# Substitutions in a minibinder against dihydrofolate reductase

The target was dihydrofolate reductase from Pediococcus.

Target sequence: MLAFIWAESKNGIIGNQNTIPWRIPDDTSYFKKITTGHTVIMGRKTFESFGAKPLPNRLNVILTRQKTLKETKNLKVSHSVSDLLKTYNSTTELVFVIGGKQIYQQFYPYVKRLYRTYIDQNFSGDTHMIPIDYSEWQLIKTVLGHGPKTNPIAHTFEVYERINTDSANE

Starting binder sequence: DDDDLEEALRYIRLLFFEKDGQRYARVSRRKLAEIARKKGYRNADALMMSLIRYVNEKYGQDYRVIAMEIEGEDYIVTLA

Backbone model:
């Protein structure tokens, strides 16, 4: 089952110059907790933003047109969304799409769960999340985030499920 | 707005309970959906998120909502 995981500001920012414009250790820990032990799918720019190193304890799948990226035990390369859909769209296990914006756009028709960190502050940035019509999604869980006592940034972890019309299959 | 949220709080029946020293409230999803429709919210979820924010801002000294989950026909809200 495909899921999105991301953090966005109040004004919809998810990145600036291929970096994250905020520092929220609570969100970094949450991302690790949620994705560890799962497959993660990302574009090349997102992979490079992690220092071109696979995230530990996860199968990293890089979606890229480049054919020179070498695979390792925990790093796989794919050249097409359709191949990834054949492998991951029908699994019971969660598979996380972790960005960037173009990768979210390509997987959005197939994603069934959203893990959104909402950051209740505006930030300057050059990259916004794709438009999501939340009327098509059911909020199933929210958790108030916490941070250091000095300079806390208010944030909430949200989990949504796509409203499934397939449950009307009879 | 804040007036609509205060009205919603007065009309919902919060069923408070405690489990293992943790306080909870049970809120009917159907009842929130009815109020959301009347007040122009997109759906029950949108109203619920607005209520959580409102309660934490206005009443956060006494009632702080720290989590919410769906259980059947209800929202289960965790209170600190």
């Amino acid at each position: 089952m495909l899921a999105f995981i991301w953090a966005e500001s109040k004004n919809g920012i998810i990145g600036n110059q291929n970096t994250i414009p905020w520092r929220i250790p609570d969100d970094t820990s949450y991302f690790k907790k949620i994705t560890t032990g799962h497959t993660v799918i990302m574009g090349r720019k997102t992979f490079e933003s992690f220092g071109a190193k696979p995230l530990p304890n996860r199968l990293n799948v890089i979606l890229t047109r480049q054919k020179t990226l070498k695979e390792t035990k925990n790093l796989k390369v794919s050249h097409s969304v359709s191949d990834l859909l054949k492998t991951y769209n029908s699994t019971t296990e969660l598979v996380f799409v972790i960005g960037g914006k173009q990768i979210y756009q390509q997987f959005y028709p197939y994603v069934k769960r959203l893990y959104r960190t909402y950051i209740d502050q505006n930030f300057s940035g050059d990259t916004h999340m794709i438009p999501i019509d939340y009327s098509e999604w059911q909020l199933i869980k929210t958790v108030l985030g916490h941070g250091p006592k000095t300079n806390p940034i208010a944030h909430t972890f949200e989990v949504y499920e796509r409203i499934n019309t397939d449950s009307a299959n009879e | 707005d804040d007036d609509d949220l205060e009205e919603a709080l007065r009309y919902i029946r919060l069923l408070f309970f405690e489990k293992d020293g943790q306080r909870y409230a049970r809120v009917s999803r159907r009842k929130l959906a009815e109020i959301a429709r009347k007040k122009g919210y997109r759906n029950a979820d949108a109203l619920m998120m607005s209520l959580i924010r409102y309660v934490n801002e206005k009443y956060g000294q006494d009632y702080r909502v720290i989590a919410m989950e769906i259980e059947g026909e209800d929202y289960i809200v965790t209170l600190a």

All structures and binding effects described here were computed rather than measured.

## 1. M49F

M49F, in the binder's third helix, drew a prediction of weaker binding than the parent, here the starting design. The substitution exchanged a flexible methionine for a rigid aromatic ring. Neither sequence could be placed reliably on the target, so no contacts were available to explain the decline. Met49 was kept.

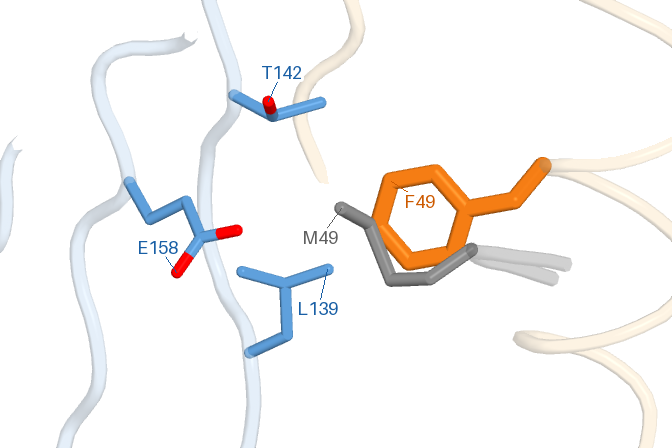
M49F with target Leu139, Thr142 and Glu158, showing the old side chain in gray, the new one in orange and the target's residues in blue. Only one of the repeated predictions is pictured each time, with dashes for its possible hydrogen bonds; a bond that most other predictions lack is treated as absent in the text.

## 2. M49Y

For the M49Y mutant, the predicted affinity declined. Tyrosine offered a hydroxyl for hydrogen bonding, but the binder's placement remained uncertain. With phenylalanine and tyrosine both faring worse, an aromatic ring may have been a poor fit at this helical position, at least in the starting design, which remained the parent.

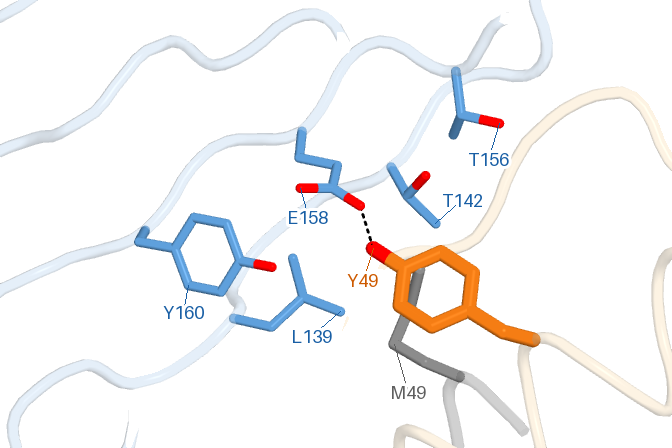
M49Y with target Leu139, Thr142, Thr156, Glu158 and Tyr160.

## 3. R42I

The R42I mutant was expected to bind about as well as the parent. A long, positively charged side chain in a binder loop became a branched hydrophobic one, and the complex was poorly defined either way. The result therefore said little about what Arg42 might do in a settled interface. The substitution was not carried forward.

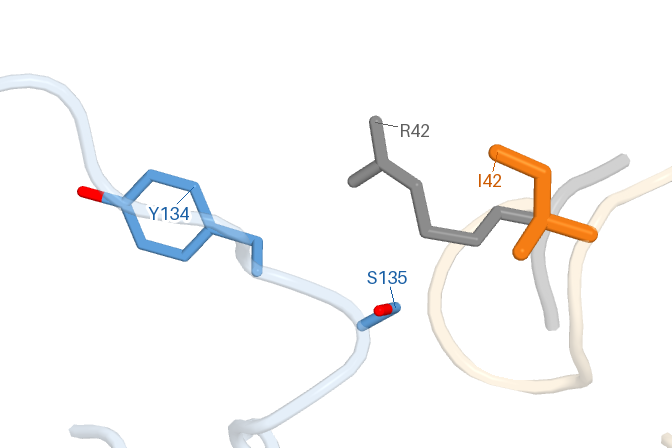
R42I with target Tyr134 and Ser135.

## 4. A67E

Computed against the parent, A67E was positive for binding. With Ala67 in its third strand, the binder had lacked a dependable position on the target. The mutant had one, in which Glu67 lay against target Lys141 and Val143 and formed a salt bridge with the lysine.

Side chains two positions apart on a strand point to the same face, so a glutamate can reach both, offering its methylenes for packing and its carboxylate for charge pairing. This plausibly helped align the binder's strand with the target's. A67E became the parent.

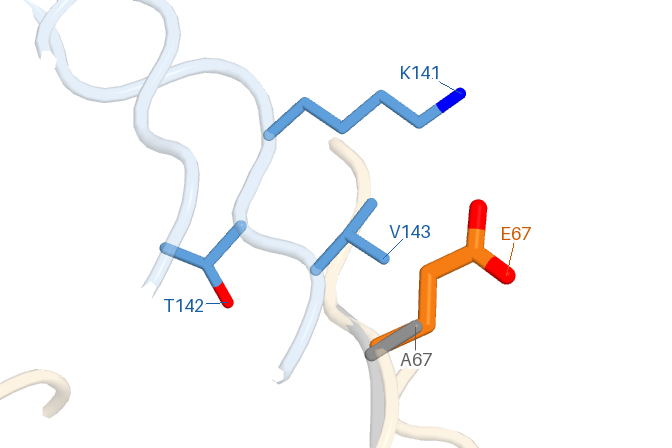
A67E with target Lys141, Thr142 and Val143.

## 5. D45G

The prediction for D45G, in the third helix, was much stronger binding. Binder Asp45 had hydrogen-bonded to target Gln138 and to the backbone of Leu139, while also resting against that leucine. Gly45 only grazed Leu139, and binder Tyr75 now made a hydrogen bond to its backbone. Elsewhere, binder Arg42 gained contact with target Tyr134, and Glu67 stopped packing against target Lys141 but kept the salt bridge.

Removing the aspartate may have made room for Tyr75, or spared the cost of burying a charge beside a leucine. A side chain could evidently make hydrogen bonds and still be worth removing. D45G joined A67E in the parent.

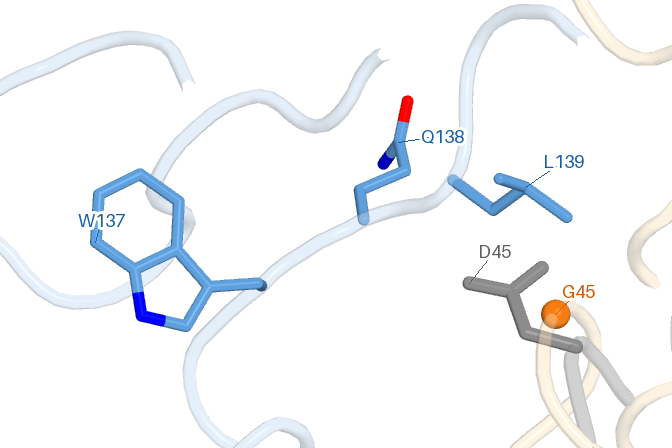
D45G with target Trp137, Gln138 and Leu139.

## 6. M68N

For the M68N mutant, the modelled affinity fell sharply. Met68, in the binder's third strand, had lain against target Leu139 and Lys141 while its backbone paired with that of Thr142. Asn68 kept the pairing and added hydrogen bonds and packing with Thr142, but gave up the other contacts. The binder shifted: its Met49 left target Leu139, and its Arg42 moved from Tyr134 and Ser135 toward Arg116, Tyr118 and Glu158.

The new polar contacts apparently could not replace methionine's hydrophobic packing, perhaps because an amide must shed water to make them. Met68 stayed.

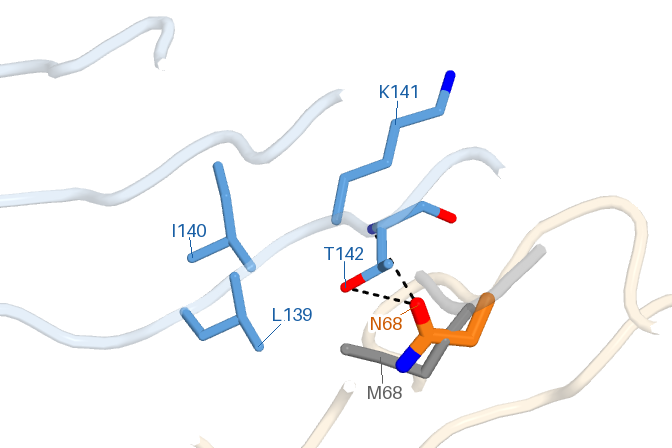
M68N with target Leu139, Ile140, Lys141 and Thr142.

## 7. I70V

The I70V mutant was expected to bind much as the parent did. Ile70, also in the third strand, had contacted target Gln138 and Ile140. The shorter valine lost Gln138 but preserved both the packing and the backbone hydrogen bond with Ile140. Binder Arg29 gained a hydrogen bond to Gln138, whereas binder Arg42 left target Tyr134 and Tyr75 lost its bond to the Leu139 backbone. These changes may have roughly cancelled, and the parent kept Ile70.

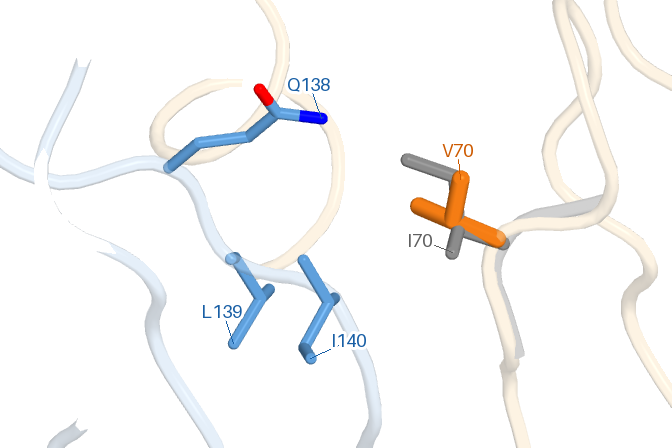
I70V with target Gln138, Leu139 and Ile140.

## 8. E69R and I70E

Computed against the parent, E69R with I70E was negative for binding. Binder Glu69 had rested against target Lys141, whereas Arg69 only brushed Ile140 and Lys141. Glu70 retained the backbone pairing and packing with target Ile140, and hydrogen-bonded to Gln138 where isoleucine had packed.

A positive charge beside the target lysine may have been unfavorable, as may a carboxylate against the target isoleucine. Their effects could not be separated here, and neither substitution was kept.

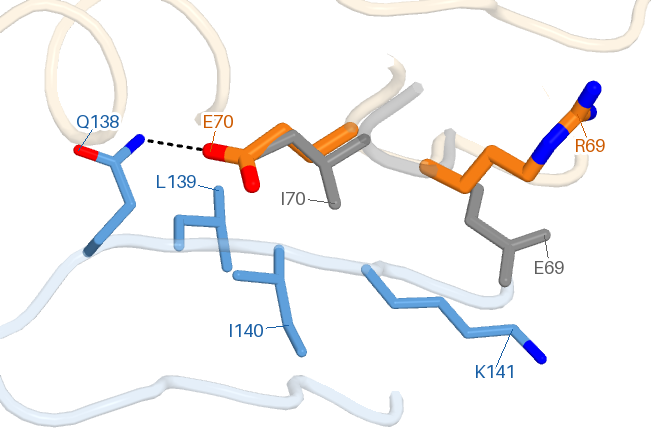
E69R and I70E with target Gln138, Leu139, Ile140 and Lys141.

## 9. E67K and Y75D

E67K with Y75D drew a prediction of far weaker binding. In the parent, Glu67 had paired with target Lys141 and contacted Val143, while Tyr75, in the fourth strand, had bonded to the backbone of target Leu139. The mutant no longer had a reliable placement at all.

Lys67 would be expected to repel target Lys141, and Asp75 lacked the reach of tyrosine. Either change, or both, could have undone the interface. The parent was retained.

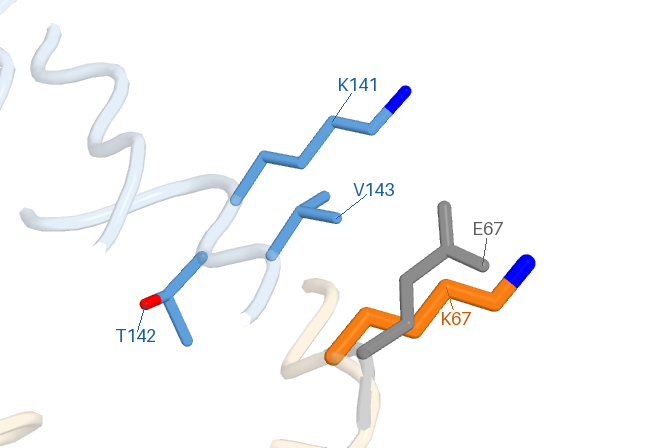
E67K with target Lys141, Thr142 and Val143.

## 10. K31L and I70L

For the mutant carrying K31L and I70L, the predicted affinity improved. Position 31, in the binder's second helix, made no lasting contact with the target as either lysine or leucine. Leu70 did what Ile70 had done, touching target Gln138 and Ile140 and pairing with the Ile140 backbone.

The binder nevertheless shifted. Its Arg29 gained packing and a hydrogen bond with target Gln138, its Arg42 left Tyr134 and Ser135 for the neighborhood of Arg116, and its Met49 left Leu139. Contacts at the substituted positions did not explain the gain, and neither substitution could be credited alone. Both entered the parent.

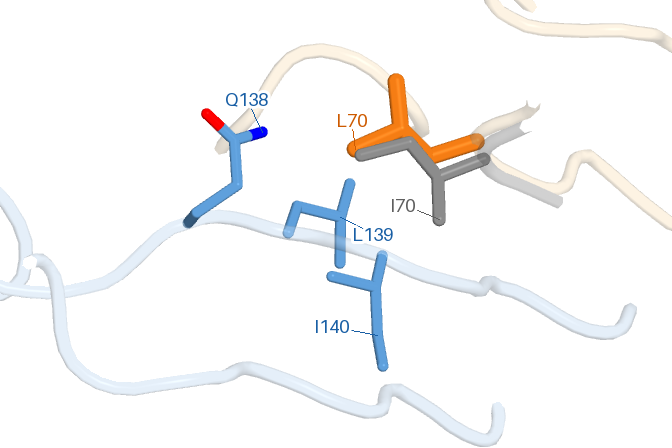
I70L with target Gln138, Leu139 and Ile140.

## 11. R29A and R64F

The mutant combining R29A and R64F was expected to bind less tightly than the parent. In the second helix, Ala29 lost the arginine's hydrogen bond and packing with target Gln138. In the third strand, Arg64 had only skimmed target His146, and Phe64 settled against Leu144.

As the binder moved, its Arg42 abandoned target Tyr118 and Glu158 for Tyr134 and Ser135, and its Asn43 bonded to the Tyr134 backbone. The new hydrophobic contact seemed insufficient to offset the losses, although either substitution could have caused the movement. Both were dropped.

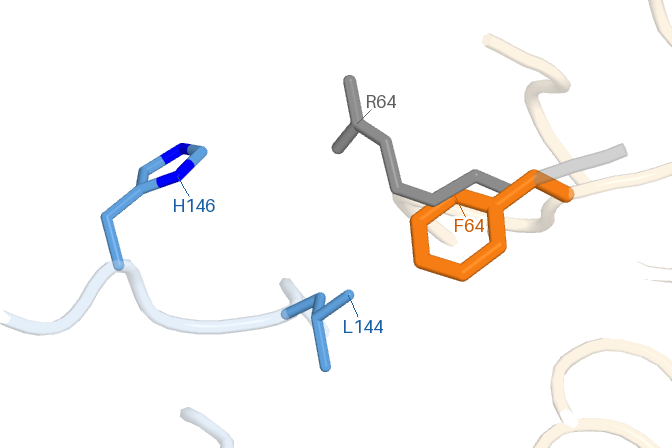
R64F with target Leu144 and His146.

## 12. R42P

Computed against the parent, R42P was strongly negative for binding. Binder Arg42 had lain against target Tyr118 and formed a salt bridge with Glu158, despite the like charge of target Arg116 nearby. Pro42 made no persistent contact.

Proline lacked arginine's reach and charge, and may also have constrained the loop. R42I had been neutral, but in a binder without a defined placement, which suggested that the arginine's value depended on the interface around it. Arg42 stayed.

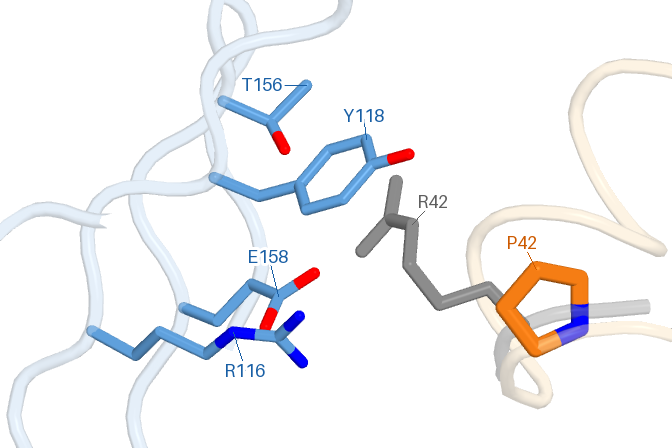
R42P with target Arg116, Tyr118, Thr156 and Glu158.

## 13. R64Y and Y75M

The prediction for R64Y with Y75M was much weaker binding. Binder Tyr64 traded a glancing contact with target His146 for packing against Leu144. Tyr75 had hydrogen-bonded to target Gln138 and the Leu139 backbone and packed against Leu139, whereas Met75, lacking a hydroxyl, scarcely reached that leucine.

The binder shifted, with Arg29 losing its packing against target Gln138 and Arg42 leaving Tyr118. New contacts linked binder Arg29 to target Glu170, Asn43 to the Tyr134 backbone and Met49 to Leu139. Losing Tyr75 was a plausible cause of the decline, but both mutants with an aromatic residue at position 64 had moved and fared worse, so R64Y could have contributed. The parent was unchanged.

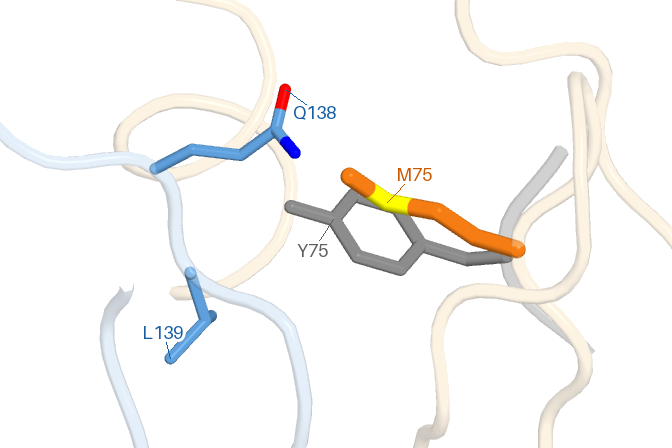
Y75M with target Gln138 and Leu139.

## 14. L70D

For the L70D mutant, the computed affinity declined. Asp70 preserved the backbone pairing and packing with target Ile140, and replaced leucine's packing against Gln138 with a hydrogen bond. Glu70 had behaved similarly in mutant 8, but here the acidic residue was tested alone. Partly removing a carboxylate from water probably cost more than the hydrogen bond returned. Leu70 was kept.

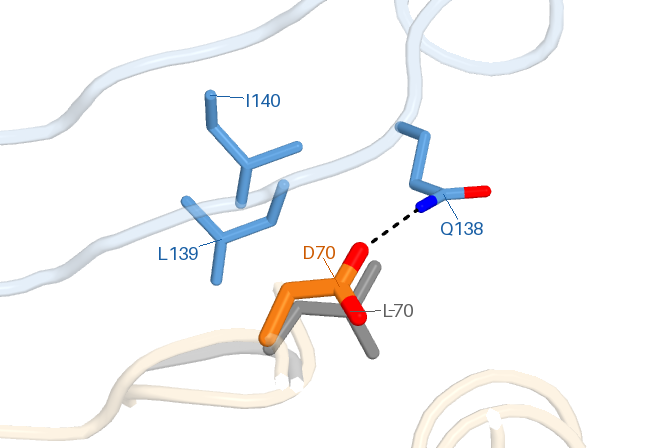
L70D with target Gln138, Leu139 and Ile140.

## 15. L70A

The L70A mutant was expected to bind about as tightly as the parent. Ala70 still touched target Ile140 and paired with its backbone, although neither it nor binder Arg29 now packed against Gln138. Together with I70V, this suggested that size mattered little at position 70, and that aspartate had suffered from its charge more than from its shortness. The parent again kept Leu70.

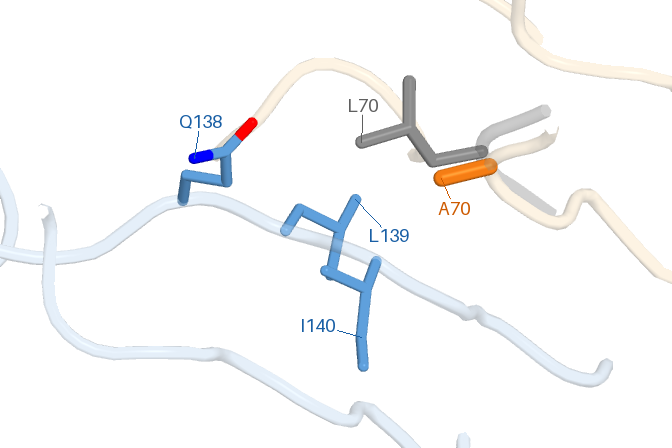
L70A with target Gln138, Leu139 and Ile140.

## 16. R42E

Computed against the parent, R42E was a large loss for binding. Glu42 kept the packing against target Tyr118 and exchanged the salt bridge with Glu158 for one with Arg116, relieving a like-charge pairing.

These contacts looked favorable and did not by themselves explain the result. One possibility was that the new carboxylate sat too near target Glu158, making this mixed-charge patch better suited to arginine. The substitution was not kept.

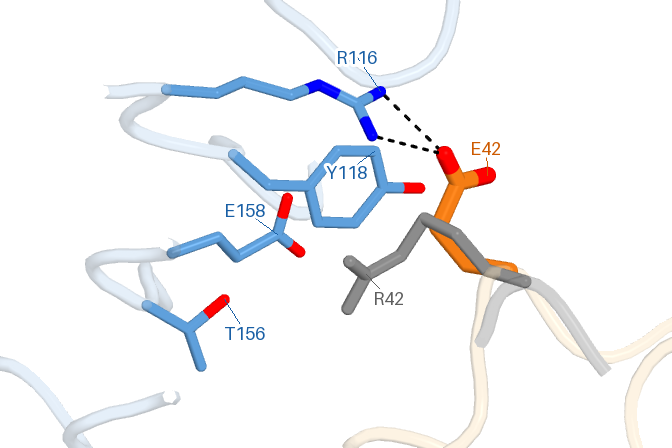
R42E with target Arg116, Tyr118, Thr156 and Glu158.

## The final design and what the target favored

The best design was mutant 10, which carried K31L, D45G, A67E and I70L. It was predicted to bind far better than the starting design, through a confidently modelled interface.

Final binder sequence: DDDDLEEALRYIRLLFFEKDGQRYARVSRRLLAEIARKKGYRNAGALMMSLIRYVNEKYGQDYRVIEMELEGEDYIVTLA

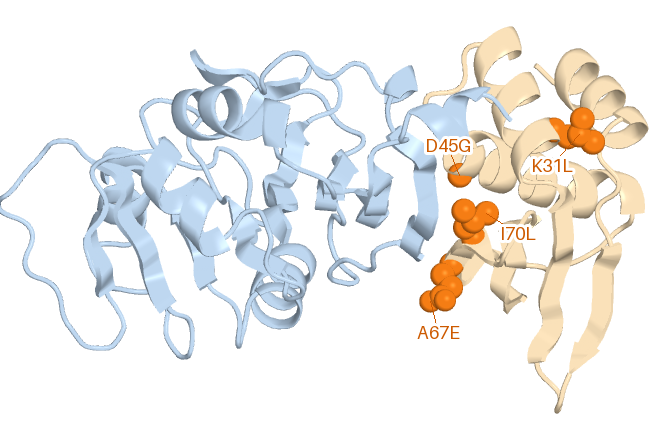
The final complex, with the target in pale blue, the binder in pale orange and the side chains that differ from the start as orange spheres.

The predictions favored a binder strand paired along the target's, with backbone hydrogen bonds from binder Ile66, Met68 and Leu70 to target Leu144, Thr142 and Ile140, respectively. On the binder strand, they preferred hydrophobic methionine to asparagine at 68, and an aliphatic residue, small or large, at 70. Glutamate suited position 67, although the final model retained only its packing against target Val143, while binder Glu69 lay against Lys141.

Around the strand, the favored binder had glycine at 45, tyrosine at 75 to bond with target Gln138 and Leu139, and arginine at 42 to reach target Tyr118 and Glu158. Binder Arg29 also engaged Gln138, Met49 met target Leu144, and Asn43, which was never varied, touched target Leu139 and bonded to Glu158 and Tyr160.

The predictions argued against aspartate at binder positions 45 and 70, asparagine at 68, proline or glutamate at 42 and, in the poorly placed starting design, aromatic rings at 49. Positive charges at 67 and 69, aromatic rings at 64 and the removal of Arg29 or Tyr75 were also suspect, but each had been tested only alongside another substitution.